Target, a lipocalin-like domain-containing protein from a Deltaproteobacteria bacterium: MRTLALVLLVGCGGGGTSGEPIMGTVSLTYGDSKPKMVVGAAVQNKNVVGEMLVQIGSDNVDCESYLDVFLDFDVPSGTFVYFRAPKLAGTANGAVSVMKSSSNSVSINEGTGSFTIDTIEPRVTGTITFATVDEDVGNILVAGTFDVKRCF

Starting binder, a 124-residue nanobody: QVQLVESGGGLVQTGDSLRLSCAASGRTFSITYMGWFRQAPGKERELVAAIIWDIDSPYYADFAKGRFTISRDNAKNMLYLRMSSLKPEDTAVYYCAALLRKRTPGKFKLKIYWGQGTQVTVSS

Here is the predicted structure of the unmutated complex.
Amino acid sequence: MRTLALVLLVGCGGGGTSGEPIMGTVSLTYGDSKPKMVVGAAVQNKNVVGEMLVQIGSDNVDCESYLDVFLDFDVPSGTFVYFRAPKLAGTANGAVSVMKSSSNSVSINEGTGSFTIDTIEPRVTGTITFATVDEDVGNILVAGTFDVKRCF
Amino acid sequence: QVQLVESGGGLVQTGDSLRLSCAASGRTFSITYMGWFRQAPGKERELVAAIIWDIDSPYYADFAKGRFTISRDNAKNMLYLRMSSLKPEDTAVYYCAALLRKRTPGKFKLKIYWGQGTQVTVSS
């Protein structure tokens, strides 16, 4: 009983969410919904040695996650924000992607956003601003600070 | 929003033919790509055949060429896959897929919809 209660309390506190916890204020507005951005990780960009992929989501983001894929329907469920950035401090405009993945659909909206990398050690921290409009979803807005686990 | 429902799967014997159907409902997808994918146990999903809307020309995976025929009926919102000369290695769950891809300067949008799949089992 006490062991099950402890497991449930830990599980309830973050139980429906899998992945690396984030810090910061980053928020996502996805049309009429506001999925909580609660997990995230920065991983090695598979194509560019000096770059990382910063990934933030409502669920299912850890050091094994690689959301920058194309035509792959095995993407874990959740709503995600991701972008590529140099592995160093700096401010840039660049491609930002917002993905929603469910059991029978994946939707990706990408456009130019603005982001700053403040640190890459011991965690990857910074700020992001991105906005776009999807004809089916409506407004997609990303804003705030991120602080994610470094996985490289 | 698009919903896709596959049908026509079943248990058949080596050498048999089978026709899969995919009923599409919701928004119109006259400008999308549509296709069939399959996933065998323990394997990655793979493309079987696709129709590119603007060209009205099918593409086939090498294993499907000469044996499978993809077609669509725009009036009925149907996509079909006729499979002939079936082999045990064709055993898989077959998925209908619809893709909406749009690129404009500085913006990219992709939507992929999948059906629940239909099982095809080919016995020796």
């Amino acid at each position: 009983m006490r062991t099950l209660a402890l497991v449930l309390l830990v599980g309830c506190g973050g139980g429906g969410t899998s992945g690396e916890p984030i810090m910061g204020t980053v928020s996502l507005t996805y049309g009429d919904s506001k999925p909580k951005m609660v997990v995230g990780a920065a991983v090695q960009n598979k194509n560019v040695v000096g770059e990382m992929l910063v990934q933030i989501g409502s669920d299912n983001v850890d050091c094994e996650s690689y959301l920058d894929v194309f035509l792959d329907f095995d993407v874990p469920s959740g709503t995600f924000v991701y972008f590529r950035a140099p592995k160093l401090a700096g401010t840039a405009n660049g491609a930002v992607s917002v993905m929603k993945s469910s059991s029978n659909s994946v939707s990706i909206n990408e456009g130019t956003g603005s982001f700053t990398i403040d640190t890459i050690e011991p965690r990857v921290t910074g700020t992001i601003t991105f906005a776009t409009v999807d004809e089916d979803v409506g407004n997609i807005l990303v804003a705030g600070t991120f602080d994610v686990k470094r996985c490289f | 929003q698009v919903q896709l429902v596959e049908s026509g799967g079943g248990l058949v014997q080596t050498g048999d033919s089978l026709r899969l159907s995919c009923a599409a409902s919701g928004r119109t997808f006259s400008i999308t790509y549509m296709g069939w994918f399959r996933q065998a146990p323990g394997k990655e999903r793979e493309l079987v055949a696709a129709i590119i809307w603007d060209i009205d020309s099918p593409y086939y995976a090498d294993f499907a060429k000469g044996r499978f025929t993809i077609s669509r009926d725009n009036a009925k919102n149907m996509l079909y896959l006729r499979m002939s000369s079936l082999k045990p290695e064709d055993t898989a769950v077959y998925y209908c897929a619809a893709l909406l891809r749009k690129r404009t300067p500085g913006k990219f949008k992709l939507k992929i919809y999948w059906g629940q799949g239909t099982q095809v089992t080919v016995s020796s």

The site centred on a target strand running from S105 to T112. It was flanked by a loop bearing the hydrophobic target residues F70, L71 and F73, and by an acidic patch of target D134, E135 and D136. In the starting design, binder F108, L110 and I112 in CDR3 and W114 in the framework made backbone hydrogen bonds with target E110, I108, V106 and N104, respectively, like neighbouring strands in a sheet.

Numbering is sequential along each chain, not by an antibody scheme, and residues are the binder's unless marked as the target's. All structures and binding changes were computed predictions, not measurements. Each variant was made from the template, meaning the best design up to that point.

## Variant 1

What T32→E, L110→R and K111→R did together was reduce predicted binding. In the template, T32 in CDR1 had no stable contact, L110 lay against target I108, and K111 rested on target S107 while forming a salt bridge with target D136. The variant could not be placed reliably, so its contacts offered no explanation and no single substitution could be blamed. The starting design remained the template.

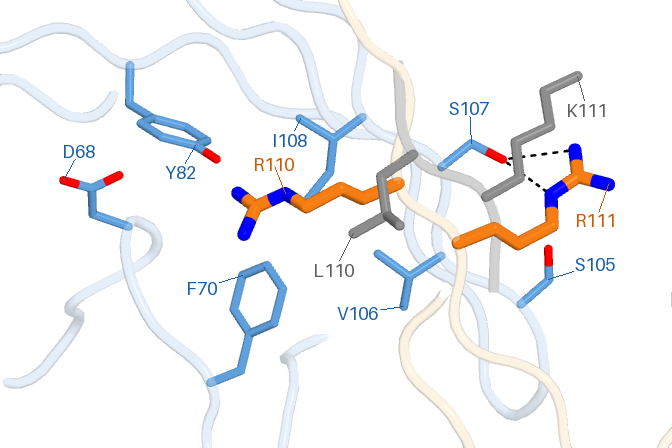
L110→R and K111→R near target F70, S107 and I108, with old side chains in gray, new ones in orange and target residues in blue. In every panel, a dashed line is a polar contact in that particular model; only those that persist from model to model count as bonds in the text.

## Variant 2

Substitution: K109→Y | predicted binding: greatly weakened relative to the template. K109 in CDR3 had lain against target D134 and formed salt bridges with all of the acidic patch. The tyrosine variant had no dependable pose, but a neutral ring cannot replace those charge pairs, which was the likely cost.

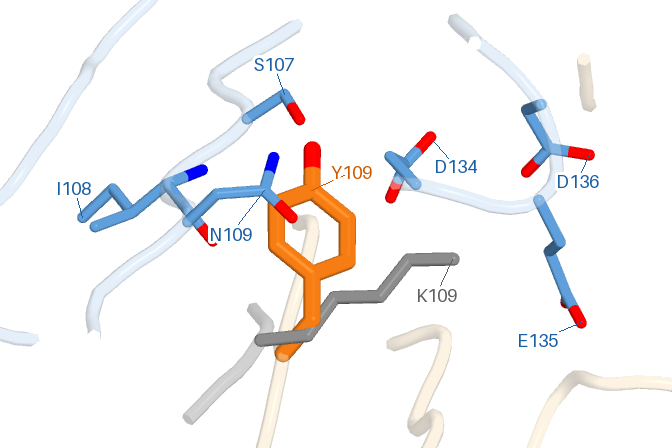
K109→Y laid onto the template's pose, beside target D134, E135 and D136.

## Variant 3

Swapping in R101→G left the nanobody a weaker predicted binder. This CDR3 arginine had rested against target F70, whereas glycine made no lasting contact and the binder shifted. Lost cover for the aromatic ring, or a more flexible CDR3, may have been responsible.

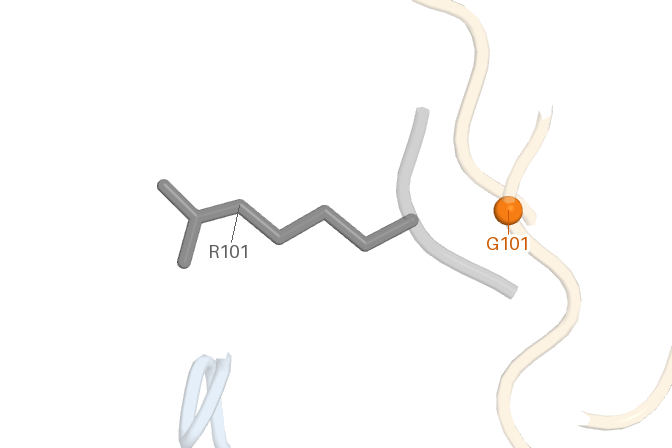
R101→G, with the old binder laid onto the new pose and no target residue near enough to draw.

## Variant 4

R27→I, in CDR1, lowered predicted binding. The arginine had formed a salt bridge with target D136. No trustworthy placement emerged with isoleucine, whose hydrocarbon side chain presumably had little to offer an acidic surface.

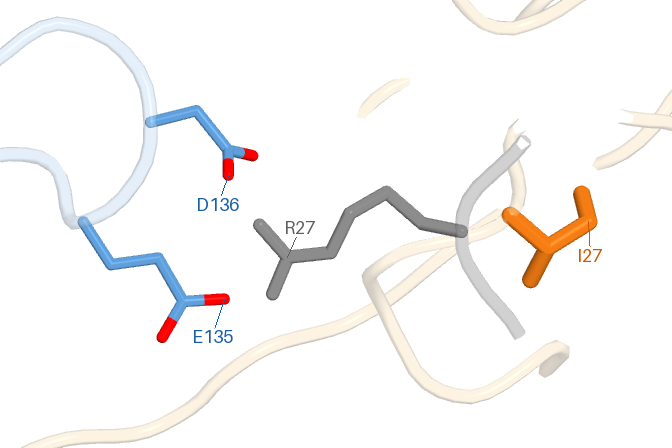
R27→I laid onto the template's pose, near target E135 and D136.

## Variant 5

Substitutions: G106→L, F108→H and K111→Y | predicted binding: far weaker than the template. G106 had only grazed target E110, G111 and T112, F108 had lain against target E110, and K111 had paired with target D136. The changes added bulk at a glycine, made a ring more polar and removed a charge. Any of these could have mattered, and the modelled complex was too uncertain to separate them.

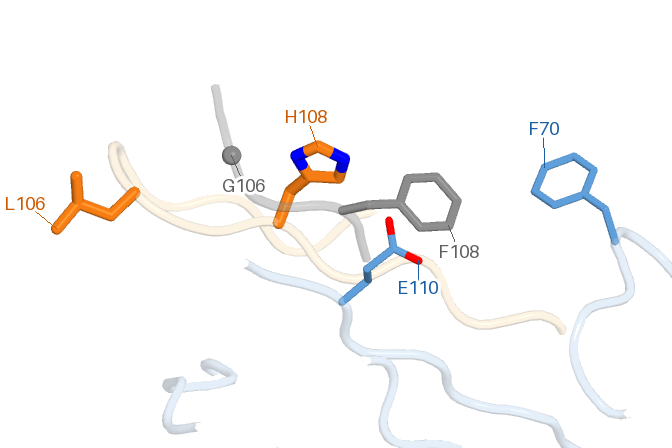
F108→H and G106→L laid onto the template's pose, near target F70 and E110.

## Variant 6

Swapping in K111→T made the nanobody a stronger predicted binder. Threonine gave up the salt bridge to target D136, but stayed against target S107 and added a hydrogen bond to it. Its short, hydroxyl-bearing side chain suits a neighbouring serine, and its β-branching favors an extended backbone, so together these probably outweighed the lost charge. This variant became the template.

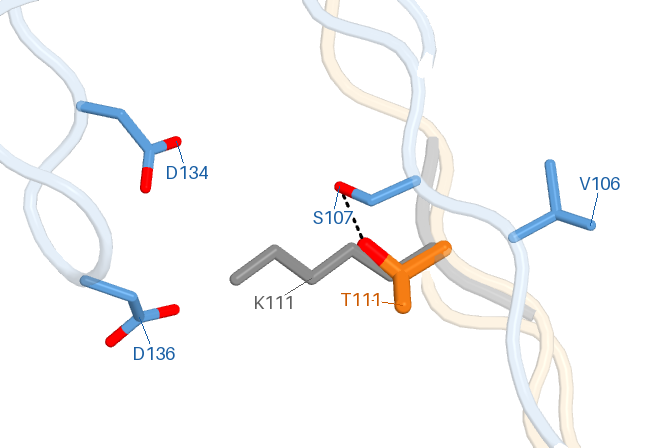
K111→T with target V106, S107, D134 and D136.

## Variant 7

What I112→V did was leave predicted binding about where it was. Both residues touched target F73 and kept the backbone hydrogen bond with target V106, suggesting that isoleucine's extra carbon added little. The template kept I112.

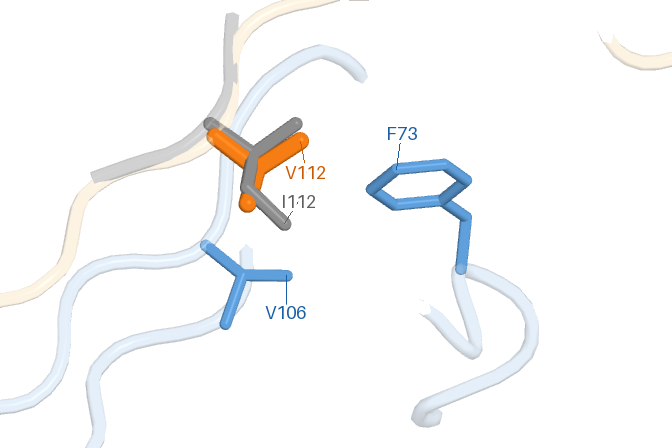
I112→V beside target F73 and V106.

## Variant 8

Substitution: R27→S | predicted binding: greatly weakened relative to the template. Here R27 had formed salt bridges with target E135 and D136, while serine found no steady partner. The binder moved, bringing Y33 onto target F73 and I112 onto target V106. In exchange, L110 left target F70, Y113 left target S105, and T111 lost its hydrogen bond to target S107. Together with R27→I, this suggested that the arginine tethered CDR1 to the acidic patch.

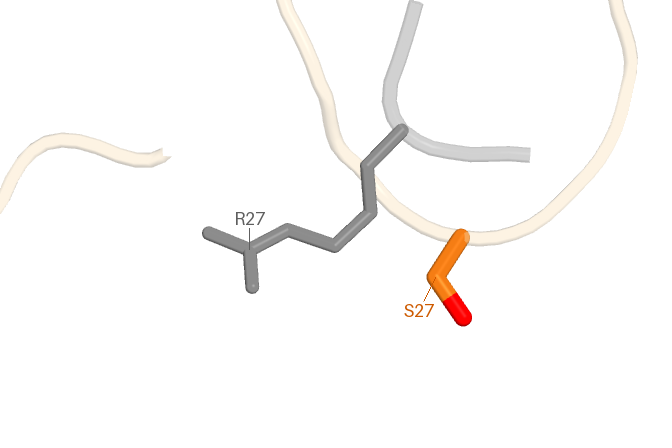
R27→S, with the old binder laid onto the new pose and no target residue within drawing range.

## Variant 9

Swapping in Y113→H gave a weaker predicted binder. Tyrosine, at the end of CDR3, had lain against target S105, but histidine only brushed target N104 and S105. The hydrogen bond from T111 to target S107 also disappeared, so the larger ring may have steadied this stretch of the pairing.

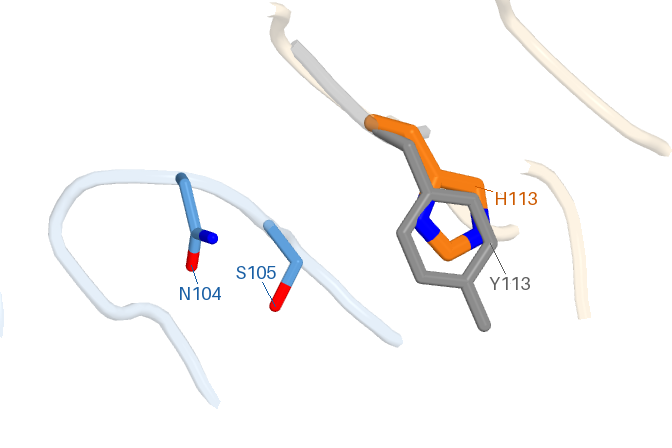
Y113→H beside target N104 and S105.

## Variant 10

Together, K109→N, T111→F and Y113→R sharply reduced predicted binding. They removed the charge that paired with target D134 and D136, the hydroxyl that bonded to target S107, and the ring that covered target S105. No credible pose was obtained. The result agreed with earlier single changes at these positions, but could not be divided among them.

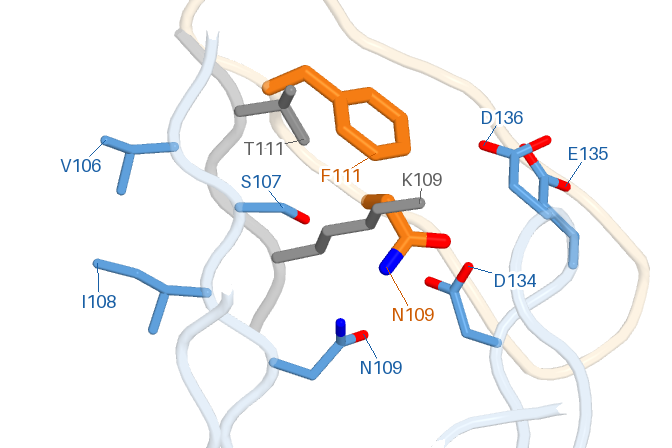
K109→N and T111→F laid onto the template's pose, near target S107, D134 and D136.

## Variant 11

Substitution: Y113→N | predicted binding: weakened relative to the template. Like histidine, asparagine merely skimmed target N104 and S105, and T111 again lost its hydrogen bond to target S107. Two smaller polar residues had now behaved alike, pointing to the value of tyrosine's broad surface against target S105.

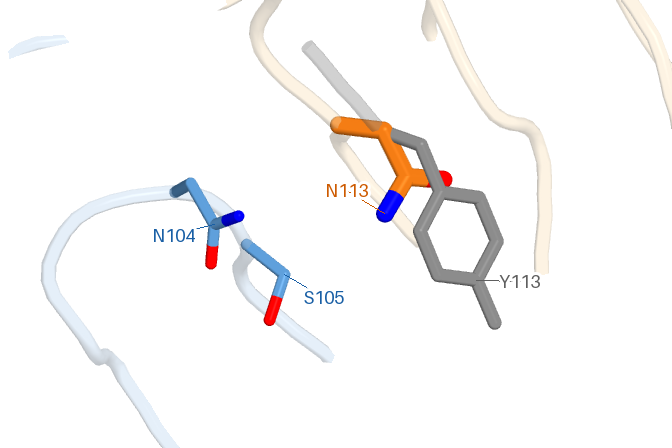
Y113→N beside target N104 and S105.

## Variant 12

Swapping in K107→S, L110→W and Y113→P left a weaker predicted binder. Serine lost the hydrogen bond that K107 had made to the backbone of target V133. Tryptophan kept the backbone pairing and the contact with target F70, and added packing against target I108. Proline, which has no backbone NH and fits strands poorly, lost touch with target S105.

The binder shifted, with Y33 meeting target F73 and I112 settling against target V106. Meanwhile, the F108 side chain left target E110, and the hydrogen bonds from T111 to target S107 and from W114 to target N104 were lost. The new hydrophobic contacts apparently did not make up for a loosened strand.

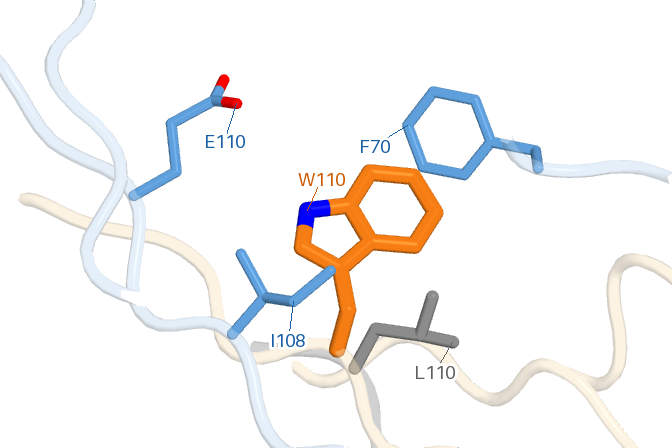
L110→W with target F70, I108 and E110.

## Variant 13

What L99→M, F108→K and K109→S did was lower predicted binding. L99 in CDR3 had rested on target F70, while methionine scarcely reached target L71. K108 kept the backbone bond with target E110 and traded ring packing for a salt bridge to it. S109 lost the salt bridges to target D134 and D136, retaining only glancing contacts. A positive charge one position earlier seemed a poor replacement for K109, although the substitutions were not tested separately.

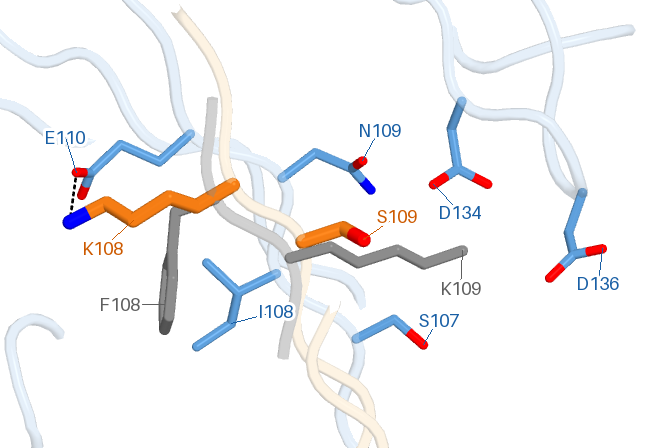
K109→S and F108→K with target E110, D134 and D136.

## Variant 14

Substitutions: F29→W, L110→R and I112→L | predicted binding: improved relative to the template. Position 29 in CDR1 had no stable contact before or after. R110 kept leucine's contact with target F70, added packing against target I108, and hydrogen-bonded to the backbone of target V69. Arginine can do both jobs because it has a long aliphatic stem and a polar tip. L112 reached target L71 as well as F73, and both positions kept their backbone pairing.

A closer fit to the hydrophobic loop was a plausible cause, but no substitution was isolated. L110→R had also appeared in the weaker variant 1, so it did not guarantee a gain. All three substitutions joined T111 in the new template.

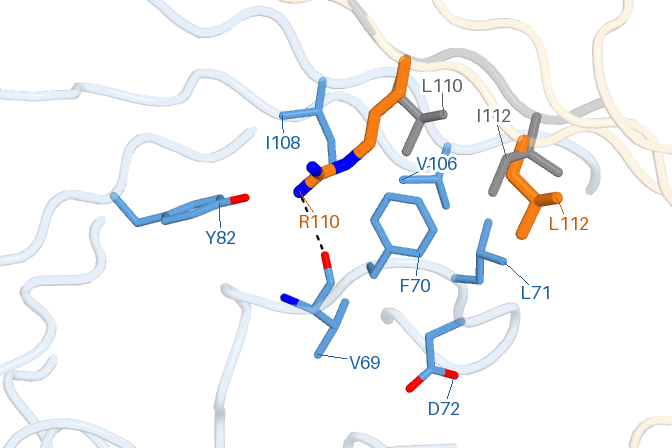
L110→R and I112→L with target V69, F70, L71, V106 and I108.

## Variant 15

Swapping in F108→P, R110→S and L112→Q left a far weaker predicted binder. All three positions had paired with the target strand, and the variant could not be positioned with any certainty. Proline may have disrupted the backbone bond with target E110. Serine was probably too short to reach target V69 and F70, and glutamine too polar for target L71 and F73.

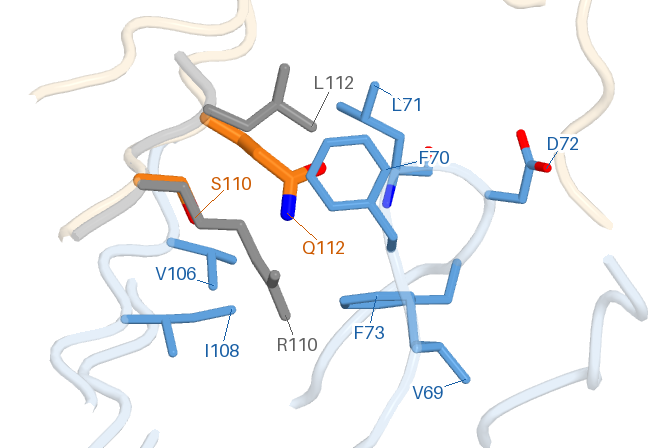
L112→Q and R110→S near target V69, F70, L71, F73 and I108.

## Variant 16

In combination, L99→N, F108→M and R110→Y cut predicted binding steeply. In this template, L99 touched target L71, F108 paired with target E110, and R110 spanned target V69, F70 and I108. A polar amide beside the hydrophobic loop, or a rigid ring in place of the flexible arginine, might have fitted badly. Without a reliable pose, the cause stayed unresolved.

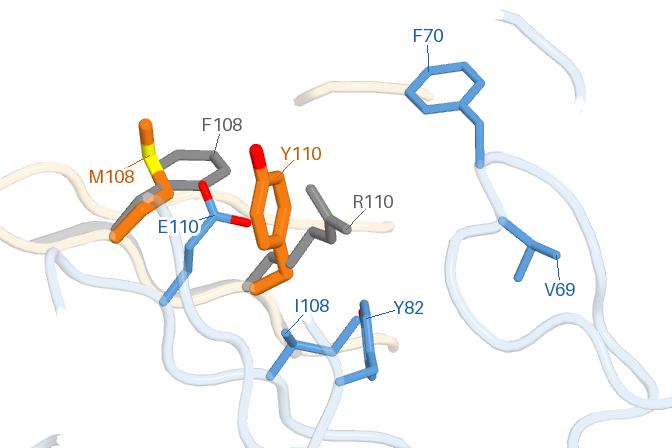
R110→Y and F108→M near target V69, F70, I108 and E110.

## Variant 17

Substitution: L112→N | predicted binding: weakened relative to the template. Asparagine kept the backbone bond with target V106 and still touched target F73, but no longer reached target L71. L99 also lost target L71, R110 lost its packing against target I108, and R27 lost its salt bridge to target E135. Since isoleucine, valine and leucine had all served here, polarity was a likelier problem than size. The template kept L112.

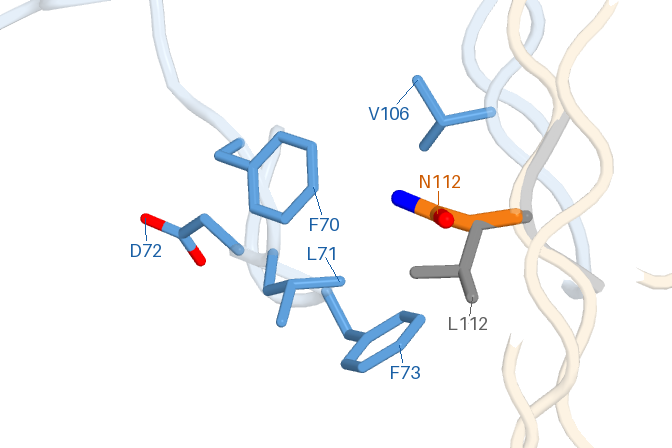
L112→N with target L71, F73 and V106.

## Final design

The best design was variant 14: QVQLVESGGGLVQTGDSLRLSCAASGRTWSITYMGWFRQAPGKERELVAAIIWDIDSPYYADFAKGRFTISRDNAKNMLYLRMSSLKPEDTAVYYCAALLRKRTPGKFKRTLYWGQGTQVTVSS

It carried F29→W, L110→R, K111→T and I112→L, and was predicted to bind far better than the starting design. Confidence in its modelled interface was moderate.

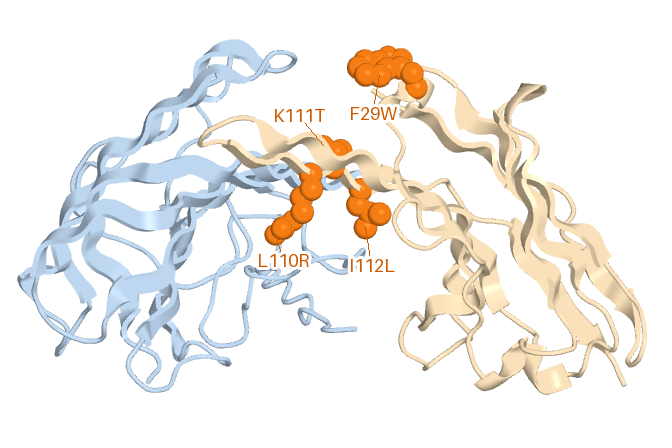
The whole final complex, with the target in pale blue, the binder in pale orange and side chains that differ from the start as orange spheres.

## What the target wants

The predictions favored a binder that paired with the target strand through the backbones of positions 108, 110, 112 and 114. Toward the hydrophobic loop, they favored an aliphatic residue at 112. In the best design, L112, Y33 and L99 met target L71, while L112, F37, R45, A97 and W114 surrounded target F73. R110 combined packing with a hydrogen bond to that loop, though its own contribution, like that of W29, was never isolated.

On the strand's other face, the predictions favored a small hydroxyl-bearing threonine at 111 against target S107 and a large tyrosine ring at 113 against target S105. At the acidic patch, they favored long, positively charged side chains at 27 and 109. K102 added a salt bridge to target E135, and K107 bonded to the backbone of target V133.

The predictions disfavored removing the charge at 27 or 109, glycine at 101, smaller polar residues at 113 and a polar amide at 112. Proline within the paired stretch and aromatic rings at 111 also appeared only in weaker predicted binders, though always alongside other substitutions.